# Minibinder mutations against a tautomerase family protein

The target is a tautomerase family protein from Parvibium lacunae.

Target sequence: MMMALVRVDFHESRPPDFQEKIGEIITQVMREVLKVPDAENYVIAEAHSHTAVCHQPGVLDDAQRAQIVFIQITLNQGRTTDLKQAFYAELKQRMQEQLGVSTSAIYINLVEVDRANWAFA

Starting binder sequence: SEPAEEREEARRLLALLERAARSGEKISPRELRRIFIRIFVAISENGGPKQVFTRDQLRFLVAVAEANGLSTIAQILRRRLREYFGES

The predicted pose of the binder on its target:
């Protein structure tokens, strides 16, 4: 129930300290709600140019593209739906409170895997 | 943390909320969210809300969440109340 890999992808217009702060918030909420230890949580947070977000014309306007934050978390299966829902709500709330990110701009995907699907160094 | 330790901490936090309600003491939204997170962890670690709380205790937690604008938390707890205790 321990290992986790996190990708956080956002627009380069975010403030210079956004990458570090969002990584800290995600790590904290994953520890507190999902019980993922910091030492077993690998977070990659990356800013992207405007052209990196490839949507069909008319799906998102430029402001929406600049605001979207994608968070994909790969972790072991076994957590209840309620715990996952509490995690989404708490993470979004802290991102809004601490970083000013609109909760409607936050996309969270949990990819639950079997423990056998990991290969460690 | 062991499931039993999480259960006992969740029950202590419930008692704290009960005392605050009786005295009129206000608890900040941030602190309330942290309390409810501990409660959800305890429920999850112990296999369901029946392992941690009575029906009336869970009803009280719903009321606290609602009174303090914690609508997502209240919705989750109301669903659990219906699913595990037959509330309609």
């Amino acid at each position: 129930m321990m290992m986790a890999l996190v990708r956080v992808d956002f627009h380069e217009s975010r403030p210079p300290d956004f990458q570090e702060k969002i990584g800290e918030i995600i790590t904290q909420v994953m520890r507190e709600v999902l019980k993922v230890p910091d030492a077993e949580n690998y977070v990659i947070a990356e800013a992207h140019s405007h052209t990196a977000v490839c949507h069909q014309p008319g799906v998102l306007d430029d402001a929406q593209r600049a605001q979207i934050v994608f968070i994909q978390i790969t972790l072991n299966q076994g957590r209840t739906t309620d715990l996952k829902q509490a995690f989404y709500a708490e993470l979004k709330q802290r991102m809004q409170e601490q970083l000013g990110v609109s909760t409607s701009a936050i996309y969270i995907n949990l990819v639950e895997v079997d423990r056998a699907n990991w290969a460690f160094a | 943390s062991e499931p039993a330790e999480e259960r006992e901490e969740a029950r202590r936090l419930l008692a704290l909320l009960e005392r605050a309600a009786r005295s009129g003491e206000k608890i900040s939204p941030r602190e309330l969210r942290r309390i409810f997170i501990r409660i959800f962890v305890a429920i999850s670690e112990n296999g369901g809300p029946k392992q941690v709380f009575t029906r009336d205790q869970l009803r009280f937690l719903v009321a606290v969440a609602e009174a303090n604008g914690l609508s997502t938390i209240a919705q989750i707890l109301r669903r659990r109340l219906r699913e595990y205790f037959g509330e309609s």

All structures and effects on binding described here are computed estimates, presumably reasonable but never measured.

Step 1. Binder Thr54 lies in a loop, and its contacts are unknown because the starting design cannot be placed reliably on the target. What consequence does Thr54→Gln have for binding? Result: Essentially none is predicted, and the starting design remains the running best. The variant's placement is just as uncertain, so there are no contacts to interpret.

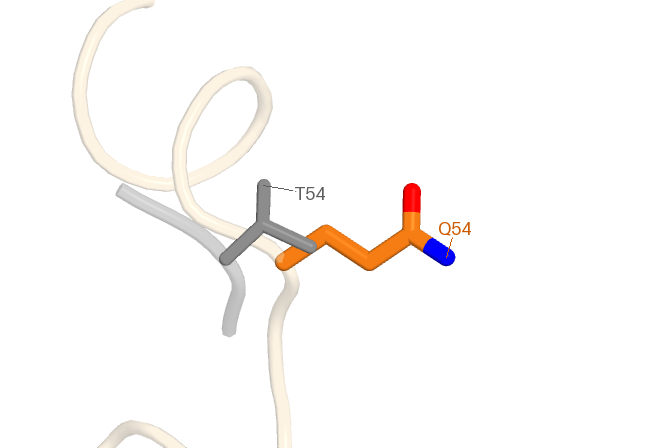
Thr54→Gln, with the old side chain in gray and the new one in orange; target residues, blue in the close-ups, are too distant to appear here. Dashes in these pictures mark polar contacts in a single prediction; a bond that most other predictions lack is treated as absent in the text.

Step 2. Binder Arg79 sits in helix 4, with no partner that can be assigned in the starting design. Does the Arg79→Leu variant hold on to the target more tightly? Result: Seemingly not; its predicted grip stays similar, and the mutation is dropped. The leucine makes no consistent contact with the target, which may be why it adds nothing.

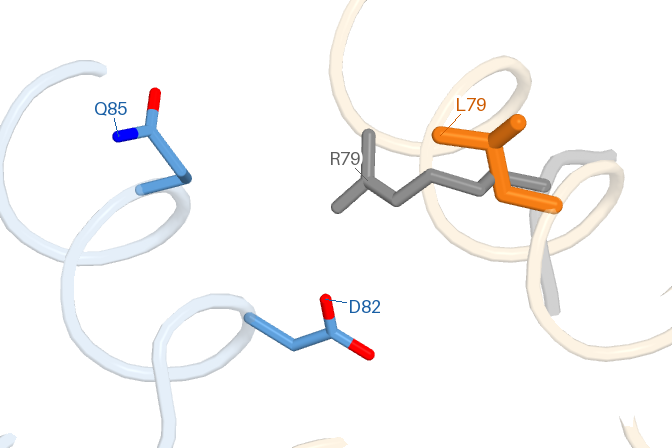
Arg79→Leu, shown with target Asp82 and Gln85.

Step 3. Binder Glu5, in helix 1, likewise has no known contacts. Is there any binding benefit from the charge reversal Glu5→Arg? Result: No benefit and no harm are predicted, so Glu5 stays. The arginine finds no lasting partner on the target, suggesting that charge at this position matters little.

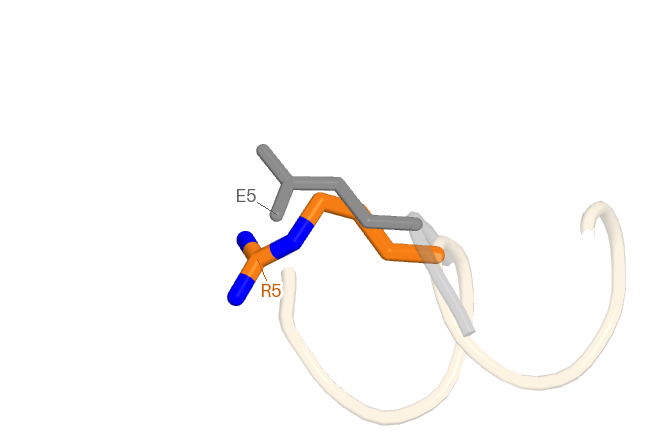
Glu5→Arg, with no target residue near enough to show.

Step 4. Binder Arg33 and Ile37 lie about a turn apart on helix 2, their contacts undefined in the starting design. Does the binder bind the target better with Arg33→Gln and Ile37→Phe together? Result: No, it is predicted to bind worse, and neither mutation is kept. The variant still has no dependable placement. Either the lost charge or the added aromatic bulk could be responsible, and this step cannot separate them.

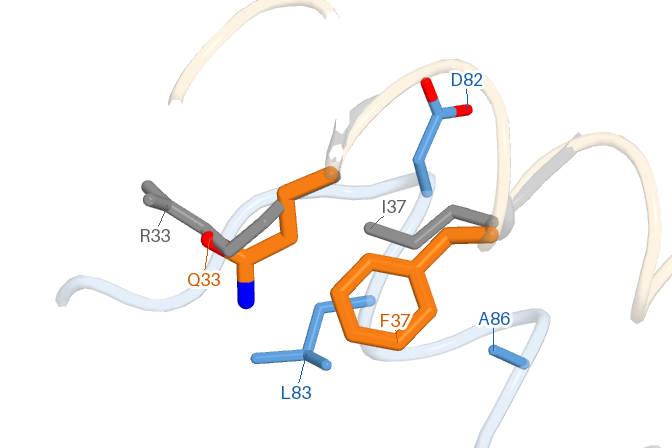
Ile37→Phe and Arg33→Gln, with the old binder overlaid on the new pose beside target Asp82, Leu83 and Ala86.

Step 5. Binder Ser44 is a small polar residue farther along helix 2, also without assignable contacts. What does Ser44→Glu do to affinity for the target? Result: It raises predicted affinity, and this variant becomes the running best. The binder now has a defined position, in which Glu44 just brushes Thr80 in a target loop. The longer side chain may help it reach that loop, though so light a contact does not fully explain the gain.

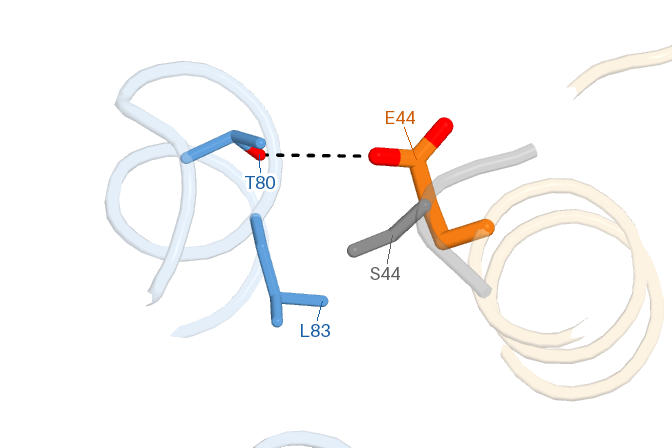
Ser44→Glu, shown with target Thr80 and Leu83.

Step 6. In the running best, binder Glu6 in helix 1 forms a salt bridge with target Lys35, while Phe40 in helix 2 rests against target Asp82, Leu83 and Ala86. What consequence do Glu6→Asp and Phe40→Leu have for binding? Result: Predicted binding becomes stronger, and both mutations join Glu44 in the running best. Asp6 keeps the salt bridge, and Leu40 only grazes target Ala86. Binder Glu44 now lies against target Thr80 and hydrogen bonds to its backbone. Removing the ring may let helix 2 settle closer to that loop, but neither mutation can be credited alone.

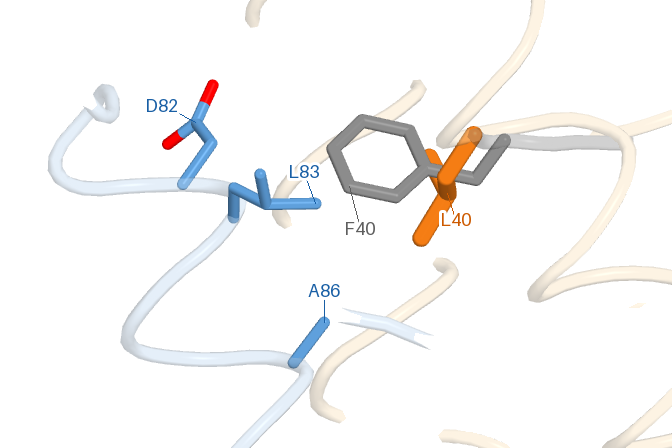
Phe40→Leu, shown with target Asp82, Leu83 and Ala86.

Step 7. Binder Ser71, in helix 4, has no regular contact with the target. Does Ser71→Thr bring any binding benefit? Result: Neither benefit nor harm is expected, and the running best stands. Threonine also fails to engage the target, so its extra methyl group probably has nothing to bury itself against there.

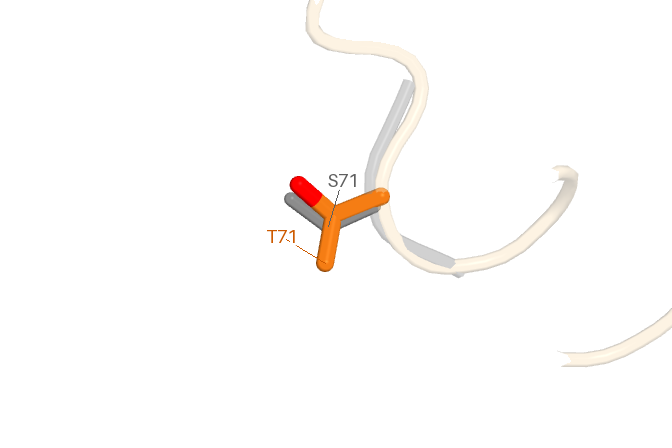
Ser71→Thr, with no target residue within drawing range.

Step 8. Binder Arg82, also in helix 4, lacks a steady partner on the target. Does the binder bind better with Arg82→His? Result: No, predicted binding is about the same, and Arg82 is retained. Histidine gains no partner either. Elsewhere, the hydrogen bond from binder Glu44 to the backbone of target Thr80 disappears, which suggests that this particular bond is not decisive.

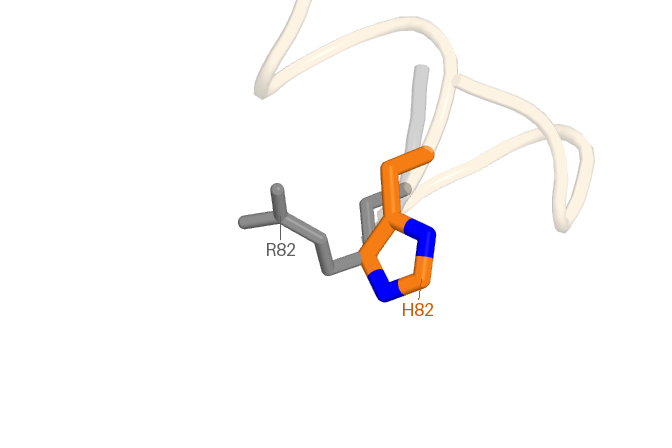
Arg82→His, with no target residue close enough to appear.

Step 9. Binder Ile37, in helix 2, nestles against Val33 and Glu90, both in target helices. What does Ile37→Trp do to affinity? Result: It lowers predicted affinity sharply and is discarded. The binder can no longer be placed with confidence. A likely reason is that the large indole ring cannot fit the space isoleucine occupies, keeping helix 2 from seating on the target.

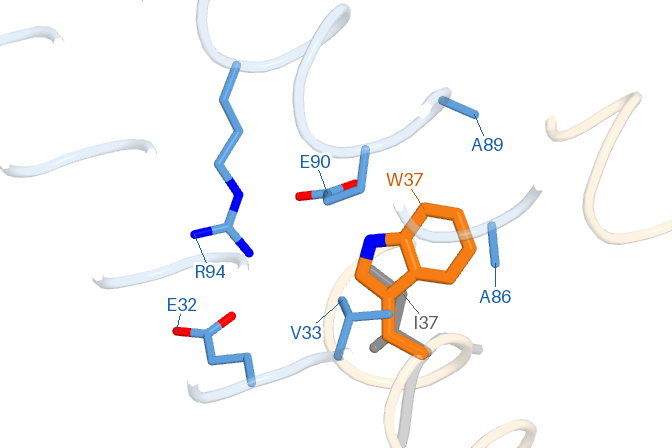
Ile37→Trp, shown with target Glu32, Val33, Ala86, Ala89, Glu90 and Arg94.

Step 10. Binder Val41 in helix 2 leans on target Lys35, and binder Arg79 in helix 4 now forms a salt bridge with target Asp82. Does a variant with Val41→Trp and Arg79→Asn hold on more tightly? Result: Seemingly not; its modelled grip loosens, and both mutations are dropped. Trp41 hydrogen bonds to the backbone of target Val33 and presses against Leu34, Lys35 and Leu83, while Asn79 has no stable contact. Binder Asp6 loses its salt bridge to target Lys35, and binder Glu44 loses its hydrogen bonds to target Thr80. Tryptophan may make its contacts at its neighbours' expense, although the missing Arg79 bridge could also account for the decline.

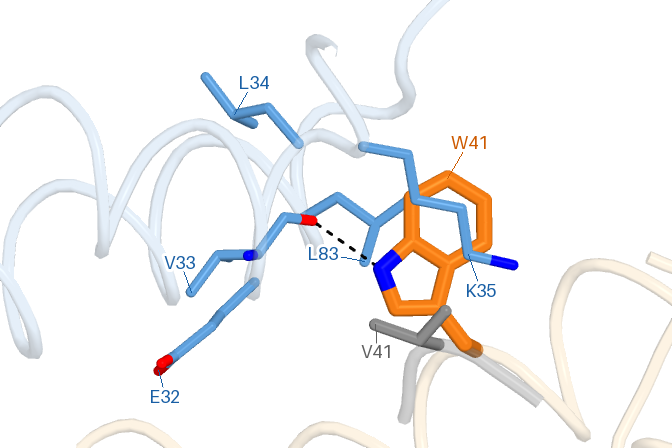
Val41→Trp, shown with target Glu32, Val33, Leu34, Lys35 and Leu83.

Step 11. Binder Asp6 in helix 1 pairs with target Lys35, while binder Arg33 in helix 2 forms salt bridges with target Glu90 and Glu97 and lies along Gln93. Is there any binding benefit from Asp6→Met with Arg33→Met? Result: None. The pair is a large predicted liability and is not carried forward. The complex loses its defined arrangement. Methionine is long and flexible but uncharged, so the loss of salt bridges is a plausible cause, with each mutation's share unknown.

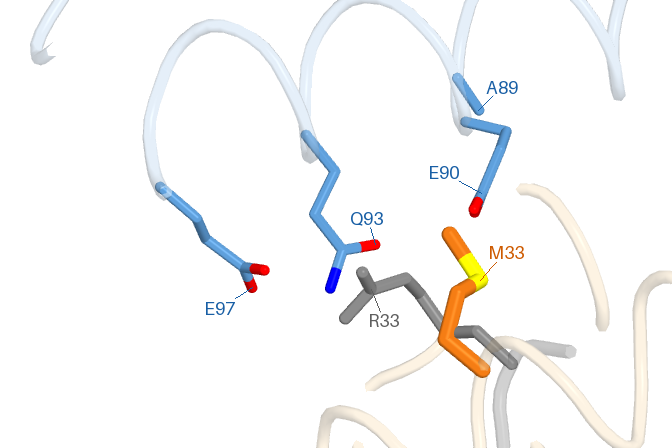
Arg33→Met, shown with target Ala89, Glu90, Gln93 and Glu97.

Step 12. Binder Arg33 bridges target Glu90 and Glu97 and touches Gln93, and binder Arg80 in helix 4 forms a salt bridge with target Asp82. Does the binder bind better with Arg33→Lys and Arg80→His? Result: No, predicted binding is far worse, and the running best keeps both arginines. No reliable placement emerges. Both replacements are shorter, and histidine is mostly neutral, so either might disrupt a charge pairing; this step alone cannot say which matters.

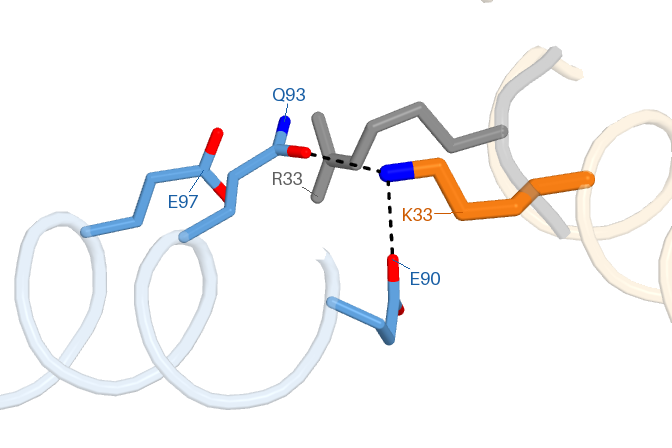
Arg33→Lys, shown with target Glu90, Gln93 and Glu97.

Step 13. Binder Ile37 presents a branched, nonpolar side chain from helix 2 to target Val33 and Glu90. What does Ile37→His do to affinity? Result: It lowers computed affinity, so isoleucine stays. Histidine touches the same target residues, and binder Arg80 gains some packing against target Asp82, so the contacts alone do not explain the loss. A flat, polar ring probably suits the surface of target Val33 less well, while being less disruptive than the bigger tryptophan of step 9.

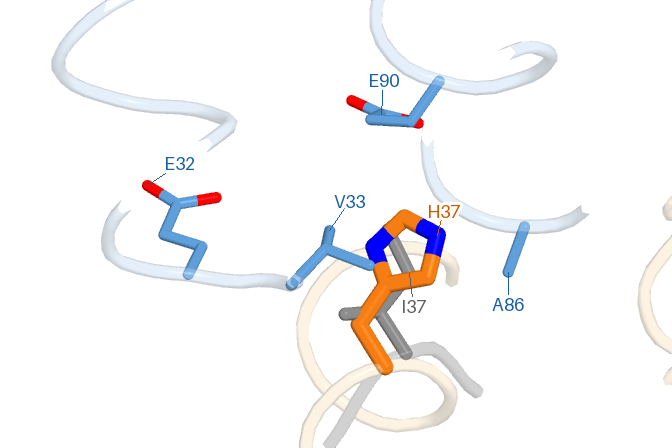
Ile37→His, shown with target Glu32, Val33, Ala86 and Glu90.

Step 14. Binder Arg33 reaches from helix 2 to target Glu90, Gln93 and Glu97. What consequence does Arg33→Lys have for binding when made on its own? Result: Predicted binding becomes much weaker, and the mutation is rejected. The binder's position turns uncertain even though the positive charge is preserved. Arginine's longer reach and broad guanidinium group probably let it span the glutamates in a way lysine's amine cannot. This mutation is enough to account for step 12, leaving the effect of Arg80→His unresolved.

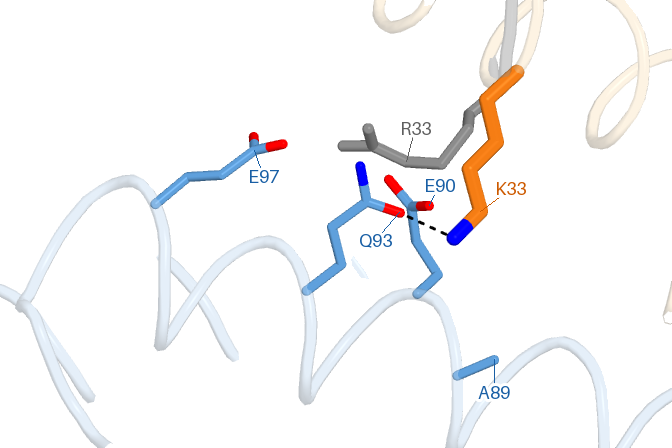
Arg33→Lys, shown with target Ala89, Glu90, Gln93 and Glu97.

Step 15. Binder Val41, in helix 2, sits against the positively charged target Lys35. Does the Val41→Asp variant hold on more tightly? Result: Seemingly not; its predicted grip loosens greatly, and valine is kept. No trustworthy arrangement remains from which to read new contacts. Lysine has a long hydrocarbon stem as well as a charged tip, and this spot probably calls for compact nonpolar packing, where partly burying a carboxylate would be costly.

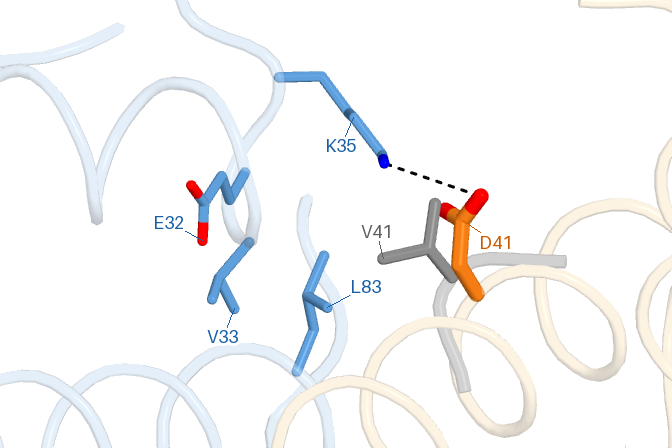
Val41→Asp, shown with target Glu32, Val33, Lys35 and Leu83.

Step 16. Binder Arg80 in helix 4 forms a salt bridge with target Asp82, as does its neighbour Arg79. Is there any binding benefit from Arg80→Gln? Result: Yes, a large predicted benefit, and the variant becomes the running best. Gln80 hydrogen bonds to target Asp82, while binder Arg79 keeps its salt bridge. A smaller, neutral amide may preserve the polar contact while relieving crowding and repulsion between adjacent arginines.

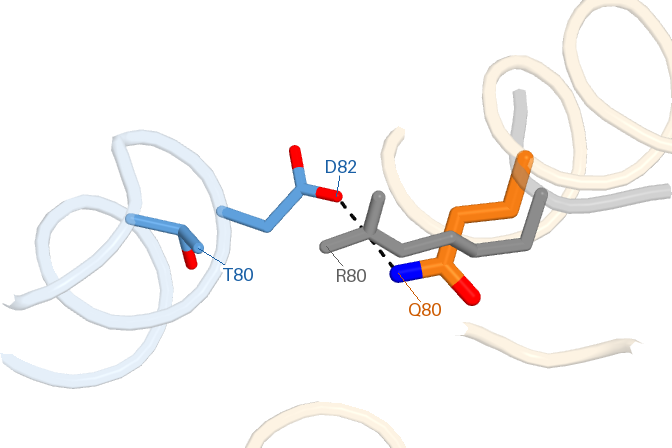
Arg80→Gln, shown with target Thr80 and Asp82.

The best design overall comes from step 16 and carries Glu6→Asp, Phe40→Leu, Ser44→Glu and Arg80→Gln. It is predicted to bind far better than the starting design, with a confidently modelled interface.

Final binder sequence: SEPAEDREEARRLLALLERAARSGEKISPRELRRIFIRILVAIEENGGPKQVFTRDQLRFLVAVAEANGLSTIAQILRRQLREYFGES

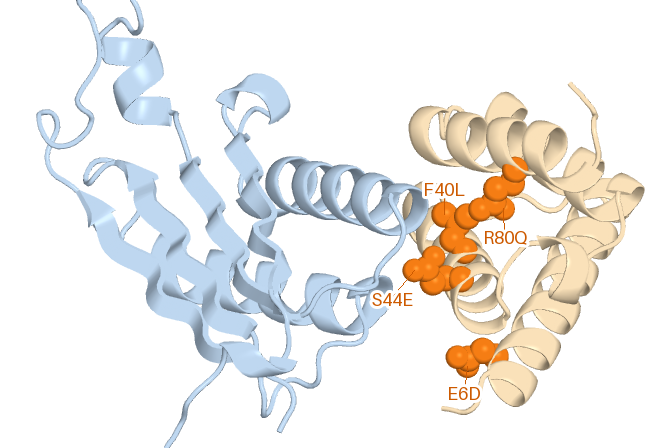
The whole final complex, with the target in pale blue, the binder in pale orange and the side chains that differ from the start as orange spheres.

The predictions favor an interface built around binder helix 2. Position 33 needs arginine to engage target Glu90 and Glu97, and even lysine is a poor substitute. Positions 37 and 41 favor compact, branched, nonpolar side chains: isoleucine against target Val33 and Glu90, and valine against target Val33 and Lys35. Position 44 favors glutamate, which in the final model hydrogen bonds to target Thr80 and rests on Leu83. Binder Leu40 and Asp6, the latter pairing with target Lys35 from helix 1, are supported only as a combination.

On helix 4, the predictions favor a neutral hydrogen bond donor, Gln80, beside the charged Arg79, both facing target Asp82. Binder Thr72 meets target Ala89, and binder Ile76 meets target Asp82 and Ala86. Back on helix 2, Arg30, Arg34 and Glu45 form salt bridges with target Glu97, Glu32 and Lys35, respectively, although Arg34 also sits near the like charge of target Arg94. No step varies binder positions 30, 34, 45, 72 or 76, so their importance is less certain.

The predictions argue against replacing binder Arg33, putting a ring at position 37 or placing aspartate at position 41, and more tentatively against tryptophan at 41. They offer little reason to change positions that do not engage the target, such as binder 5, 71 and 82.